# Side-chain requirements of a nanobody against a DUF4440 domain

The nanobody covered a largely hydrophobic stretch of β-sheet, together with its bordering loops, on a DUF4440 domain-containing protein from Bacteria candidate phyla.

Target sequence: MPARTPEDCDRLFAEHVNAGDLEALLALYEPGCSLVPADGGVATGHAAIREVLGRLVAMRPAIRTEIVKTLRTGDDLAIVYNDWSMTAKHADGTPIERSGKALEIVRRRADGTWRFAIDDPFARG

Starting nanobody (VHH): QVQLVESGGGLVQAGGSLRLSCAASGSIDSIPIMGWYRQAPGKQRDFLAVIRYDGETNYADSVKGRFTISRDNAKNTAYLQMNSLKVEDTAVYYCAAWPPSDGAKTYWGQGTQVTVSS

Here is the predicted structure of the unmutated complex.
Amino acid sequence: MPARTPEDCDRLFAEHVNAGDLEALLALYEPGCSLVPADGGVATGHAAIREVLGRLVAMRPAIRTEIVKTLRTGDDLAIVYNDWSMTAKHADGTPIERSGKALEIVRRRADGTWRFAIDDPFARG
Amino acid sequence: QVQLVESGGGLVQAGGSLRLSCAASGSIDSIPIMGWYRQAPGKQRDFLAVIRYDGETNYADSVKGRFTISRDNAKNTAYLQMNSLKVEDTAVYYCAAWPPSDGAKTYWGQGTQVTVSS
């Protein structure tokens, strides 16, 4: 199901990560999107983003999202504040717990669906 | 196609101020959202502020009260006024823009160095 609202991008992200569906996750990102990971640098474009998302999916995470604010700018752009939490496991079964306060900019595409233009999971903390 | 050119960086003593500019050019009428990030060596690129075409702003908590983003819509230019600078503000400062067109990416400038000395 494609994202039909700015907020759908985060809802569908959670659904696809829980299903382990890397291709569906990647489809939520514009081809030239920037993803700002915790470990420095900026992953730009689908090839780099796939590597980041692949590592995430491999941990079999369960992600919960809470959308705190959506600030629309015209019909085709929005800033979304997403407070998220995650449980996952290391390969040895040791639990991982992480959370963050994301800033995301999403853009409505010509086909009416919304995709991330930038995803910054720790922008607000 | 959008090109972003940052200027105004340099060396400043702690407690001082700098004003950065980001001029956008290319085949554009307006840019709904512009923003500023920074990146110190070996660290992730940190969000600082965004400003919408209508002037509404949002800031990272770490810079609220010290940094002010503004824009001149006639010039397609965003500004970052940085006051009470600290050594930890030393970084390359990047402008970002999200035009309304189906550009499929974030536009980044090449960055301008800010160095704060004690």
């Amino acid at each position: 199901m494609p994202a039909r609202t700015p907020e759908d991008c985060d809802r569908l992200f959670a659904e696809h990560v829980n299903a382990g569906d890397l291709e569906a996750l990647l489809a939520l990102y514009e081809p030239g999107c920037s993803l700002v990971p915790a470990d420095g640098g900026v992953a730009t474009g689908h090839a780099a983003i796939r590597e980041v998302l692949g590592r995430l999916v491999a941990m079999r995470p369960a992600i919960r999202t809470e959308i705190v604010k959506t600030l629309r700018t015209g019909d085709d752009l929005a800033i979304v504040y997403n407070d998220w939490s995650m449980t996952a496991k290391h390969a040895d079964g040791t639990p991982i717990e992480r959370s963050g306060k994301a800033l995301e900019i999403v853009r409505r595409r010509a086909d009416g669906t919304w995709r991330f233009a930038i995803d910054d999971p720790f922008a607000r903390g | 196609q959008v090109q972003l050119v940052e200027s105004g960086g340099g060396l400043v003593q702690a407690g001082g101020s700098l004003r950065l500019s980001c001029a956008a050019s290319g085949s554009i009428d307006s840019i709904p959202i512009m923003g500023w990030y920074r990146q110190a060596p070996g660290k992730q690129r940190d969000f600082l502020a965004v400003i919408r075409y209508d002037g509404e702003t949002n800031y990272a908590d770490s810079v609220k009260g010290r940094f002010t983003i503004s824009r001149d819509n006639a010039k397609n230019t965003a500004y970052l006024q940085m006051n009470s600078l600290k050594v930890e503000d030393t970084a390359v400062y990047y402008c970002a823009a999200w035009p309304p067109s189906d550009g499929a990416k974030t536009y980044w400038g090449q960055g301008t160095q800010v160095t704060v000395s004690s």

All structures and outcomes described here were computed rather than measured. Residues are numbered sequentially along each chain, not by an antibody scheme. Each variant was made from the best design so far, termed the working design, and compared with it. Mutations always refer to the binder.

## 1. I33N

I33N was predicted to be a large regression from the starting design. In CDR1, I33 had rested against target T73, L77, I79 and I105, whereas the variant could not be placed reliably on the target. A polar amide probably suited this mostly aliphatic patch poorly.

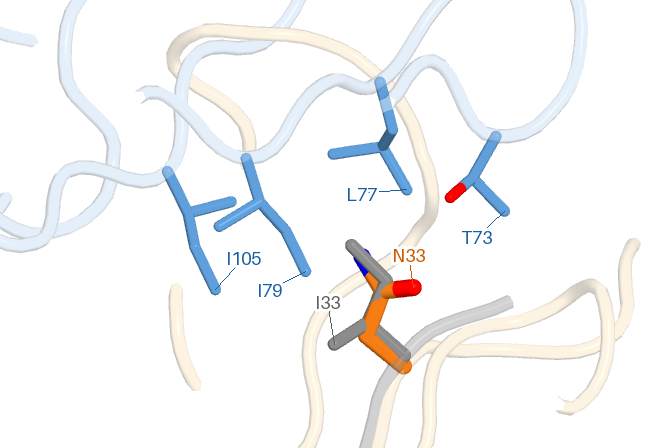
I33N laid onto the earlier pose beside target T73, L77, I79 and I105, with the old side chain gray, the new one orange and target residues blue. Only one of the repeated predictions is pictured each time, with dashes for its possible hydrogen bonds; a bond that most other predictions lack is treated as absent in the text.

## 2. W98Y

With W98Y installed, the model gave a far inferior binder. The CDR3 tryptophan had covered target L77, I105 and I118, and with tyrosine no dependable binding mode emerged. Aromaticity alone thus seemed insufficient, perhaps because the smaller ring covered less of this nonpolar surface.

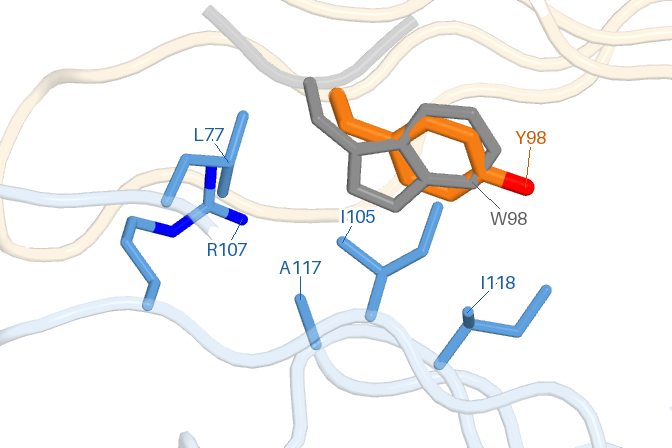
W98Y with target L77, I105, R107, A117 and I118.

## 3. I33P

In the presence of I33P, predicted binding was greatly diminished, and the orientation of the binder became uncertain. Although nonpolar, proline probably lacked the reach of isoleucine across target T73, L77, I79 and I105, and it may also have distorted CDR1.

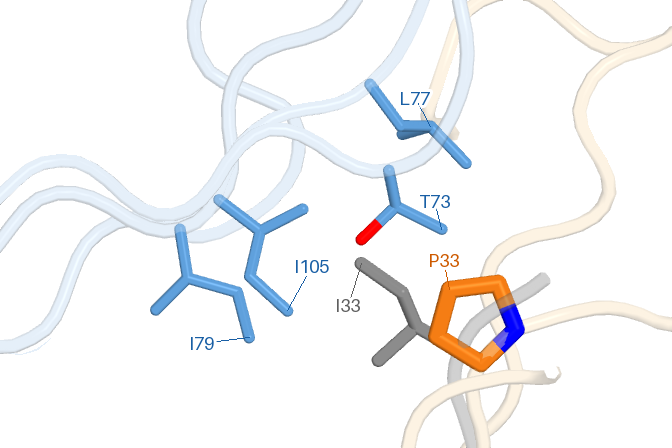
I33P laid onto the earlier pose, with target T73, L77, I79 and I105.

## 4. T106F

T106F marked a steep computed regression. T106 in CDR3 had formed a hydrogen bond to the backbone of target A117, but the variant yielded no trustworthy complex. Phenylalanine has no hydroxyl to supply that bond, and its ring may have been too bulky for the site.

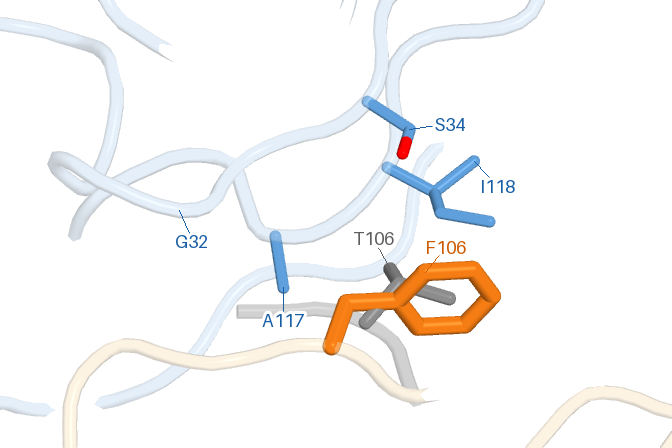
T106F with target G32, S34, A117 and I118.

## 5. A104Y

A104Y was predicted to make a much poorer binder. A104 in CDR3 had shared a backbone-to-backbone hydrogen bond with target G32, while the tyrosine variant found no well-defined placement. A large ring plausibly obstructed the close approach of the main chains.

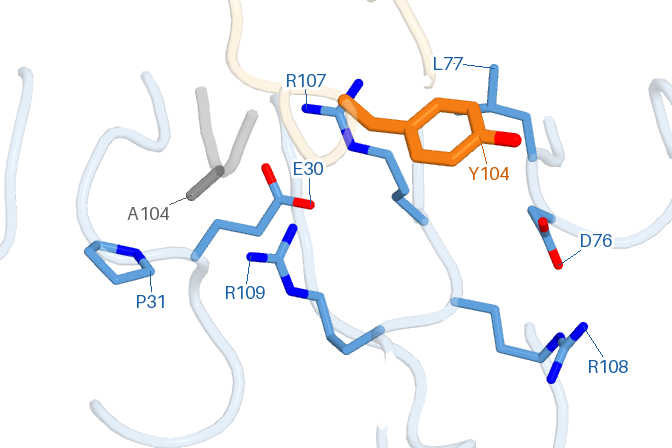
A104Y laid onto the earlier pose, near target E30, P31, R107 and R109.

## 6. N58V

With N58V, modelled binding appeared enhanced. N58 in CDR2 had both touched and hydrogen-bonded to target Y81. Valine gave up the bond but kept the contact and also reached target L103, suggesting that nonpolar packing was worth more here. Elsewhere, binder E56 met target L71, and binder W108 lost its packing against target S34. N58V was carried forward.

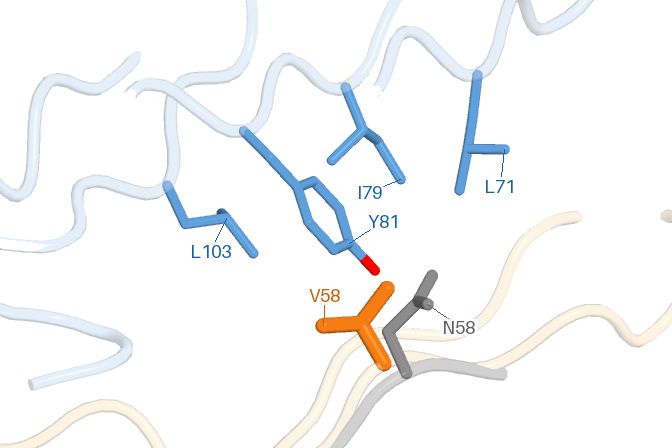
N58V with target L71, I79, Y81 and L103.

## 7. A104V

A104V brought essentially no predicted change from the working design. Valine preserved the backbone bond to target G32, so a modest branch seemed acceptable where tyrosine had not been. Binder W108 regained its packing against target S34, while binder Y37 lost a hydrogen bond to target D120. Alanine was retained.

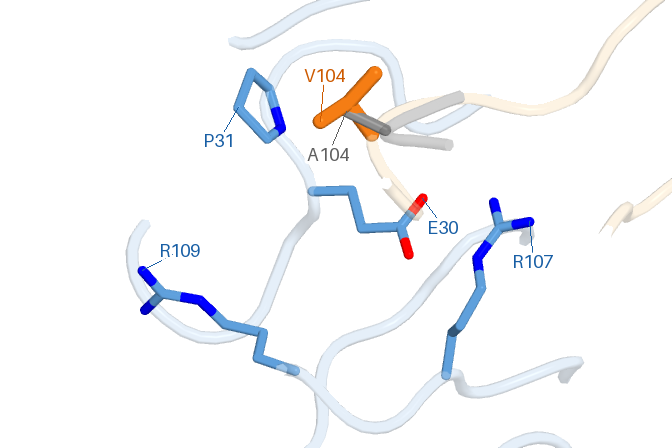
A104V with target E30, P31, R107 and R109.

## 8. I33G+K105S

With I33G+K105S installed, the binder was computed to be far inferior and could not be positioned with confidence. Glycine removed the side chain that had spanned the hydrophobic patch beneath CDR1. Serine replaced a CDR3 lysine that had lain against target G32 and bonded through its backbone to target E30 and R107. The earlier results at position 33 made glycine a likely cause, but the two effects were not separated.

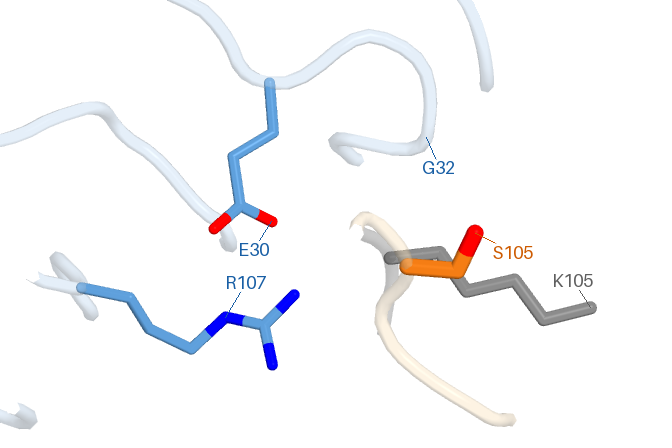
K105S with target E30, G32 and R107.

## 9. P99A

P99A diminished predicted binding. Alanine maintained the backbone hydrogen bond from this CDR3 position to target R107, and the only contact lost lay elsewhere, between binder E56 and target L71. The local contacts therefore did not explain the decline, although proline may have helped to hold the loop in shape.

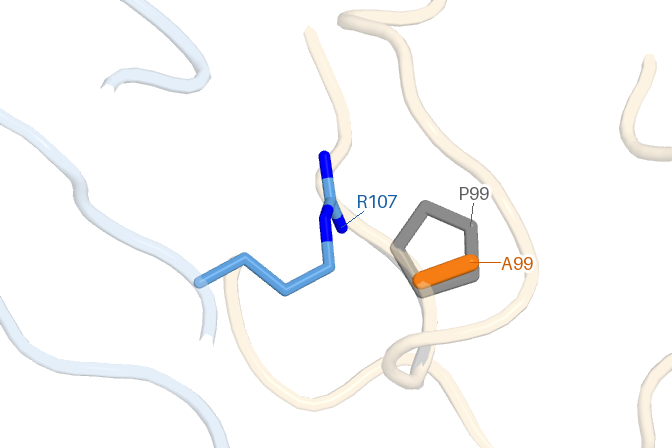
P99A with target R107.

## 10. A104G+K105R

A104G+K105R was a computed improvement on the working design. Glycine kept the backbone bond to target G32, and arginine, like lysine, lay against G32 and bonded through its backbone to target E30 and R107. Binder I33 lost touch with target L77. The contacts offered no evident reason for the gain, which this variant could not apportion between the mutations. Both were carried forward.

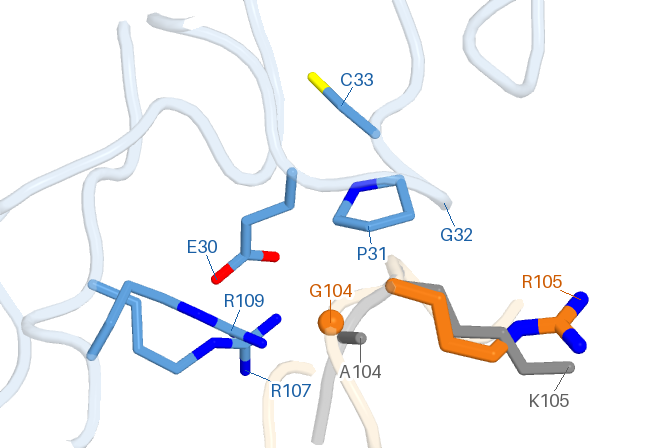
A104G+K105R with target E30, P31, G32, C33, R107 and R109.

## 11. R105Q

With R105Q, the model gave a roughly equivalent binder. Glutamine reproduced the contact with target G32 and the backbone bonds to target E30 and R107, suggesting that a positive charge was unnecessary here. Arginine remained in the working design.

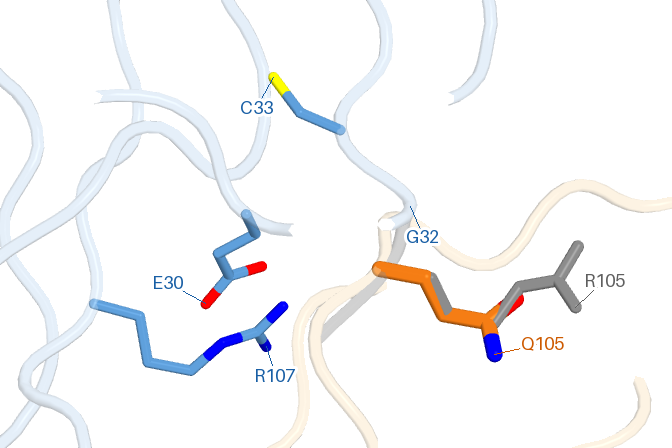
R105Q with target E30, G32, C33 and R107.

## 12. V58N+P99A

In the presence of V58N+P99A, binding was predicted to weaken. Asparagine restored the hydrogen bond to target Y81 but no longer reached L103, and A99 only grazed target L77 and R107 instead of bonding to the latter. Binder G104 and R105 lost their backbone bonds to the target, although binder I33 recovered its contact with target L77. Both N58 and A99 had fared worse in earlier single comparisons, so either could have contributed.

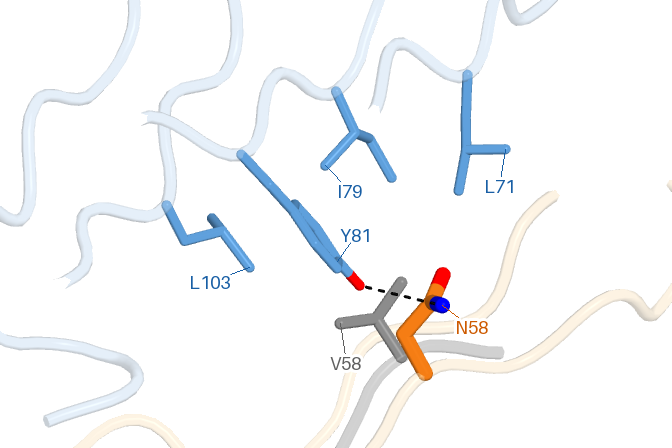
V58N with target L71, I79, Y81 and L103.

## 13. E56S

E56S was predicted to improve on the working design. By this stage the CDR2 glutamate made no persistent contact with the target, and neither did serine, so direct contacts left the gain unexplained. Removing a negative charge or shortening the side chain may have helped indirectly. E56S was carried forward.

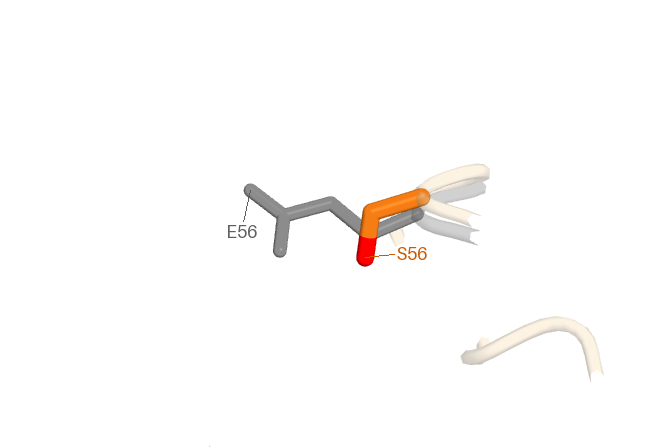
E56S, with no target residue close enough to be drawn.

## 14. R52W

R52W gave a far inferior binder in the prediction. R52 in CDR2 had hydrogen-bonded to the backbone of target R72 while lying against T73 and I79. Tryptophan kept the latter contacts and added target L71 and L77, but lost the bond.

Elsewhere, binder I33 exchanged target T73 for L77, and binder Y37 bonded to target D120, while binder G104 and R105 lost their bonds to target G32 and E30, respectively. The bulky ring may have shifted the binder, at a cost that extra hydrophobic contact did not repay.

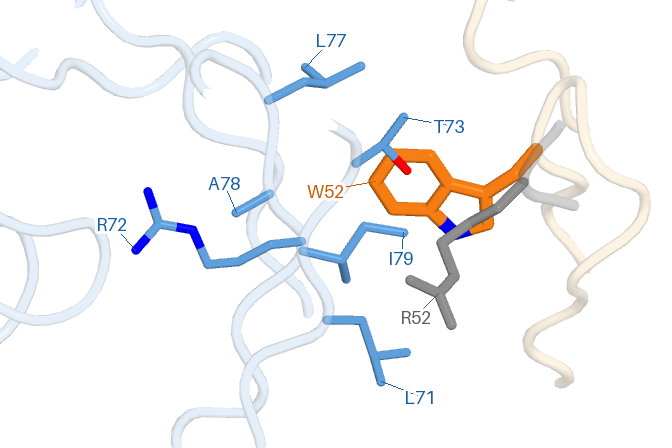
R52W with target L71, R72, T73, L77 and I79.

## 15. R105K

With R105K, modelled binding appeared diminished. Lysine made the same contacts as arginine with target E30, G32 and R107, and binder Y37 even gained a hydrogen bond to target D120, so the contacts did not account for the loss. The reversion suggested that arginine had contributed to the gain from A104G+K105R. Charge was an unlikely reason, since neutral glutamine had matched arginine.

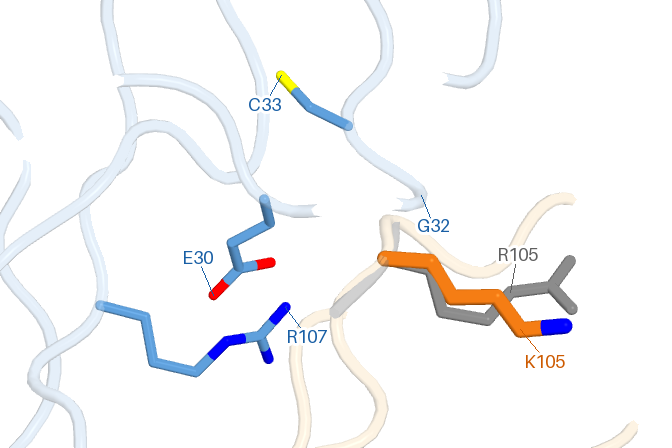
R105K with target E30, G32, C33 and R107.

## The resulting design and what the target favored

The best design carried E56S+N58V+A104G+K105R. It was predicted to bind far better than the starting nanobody, with a confidently modelled interface.

Final sequence: QVQLVESGGGLVQAGGSLRLSCAASGSIDSIPIMGWYRQAPGKQRDFLAVIRYDGSTVYADSVKGRFTISRDNAKNTAYLQMNSLKVEDTAVYYCAAWPPSDGGRTYWGQGTQVTVSS

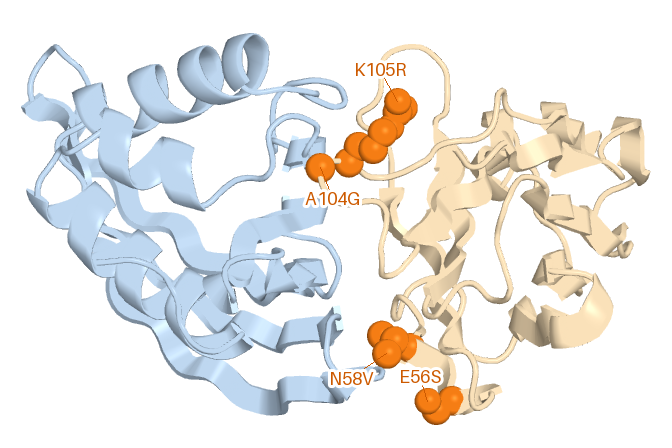
The final complex, with the target pale blue, the binder pale orange and the side chains that differ from the start as orange spheres.

The predictions favored hydrophobic side chains of matching size over the sheet: isoleucine at binder position 33 against target T73, I79 and I105, tryptophan at 98 against target I105 and I118, and valine at 58 against target Y81. Binder P32, Y37, Q44, R45, F47 and W108 extended the interface but were not varied.

Around this core, the favored binder made hydrogen bonds involving main-chain atoms. Its R52 and T106 bonded to the backbones of target R72 and A117, while the backbones of its P99, G104 and R105 engaged target E30, G32 and R107. The predictions preferred proline at 99, a compact residue at 104, arginine or glutamine at 105, and serine over glutamate at 56.

They argued against polar or shorter replacements at 33, tyrosine at 98, alanine at 99, and the aromatic residues tried at 52, 104 and 106. Above all, they favored covering the hydrophobic sheet without crowding the backbone hydrogen bonds around it.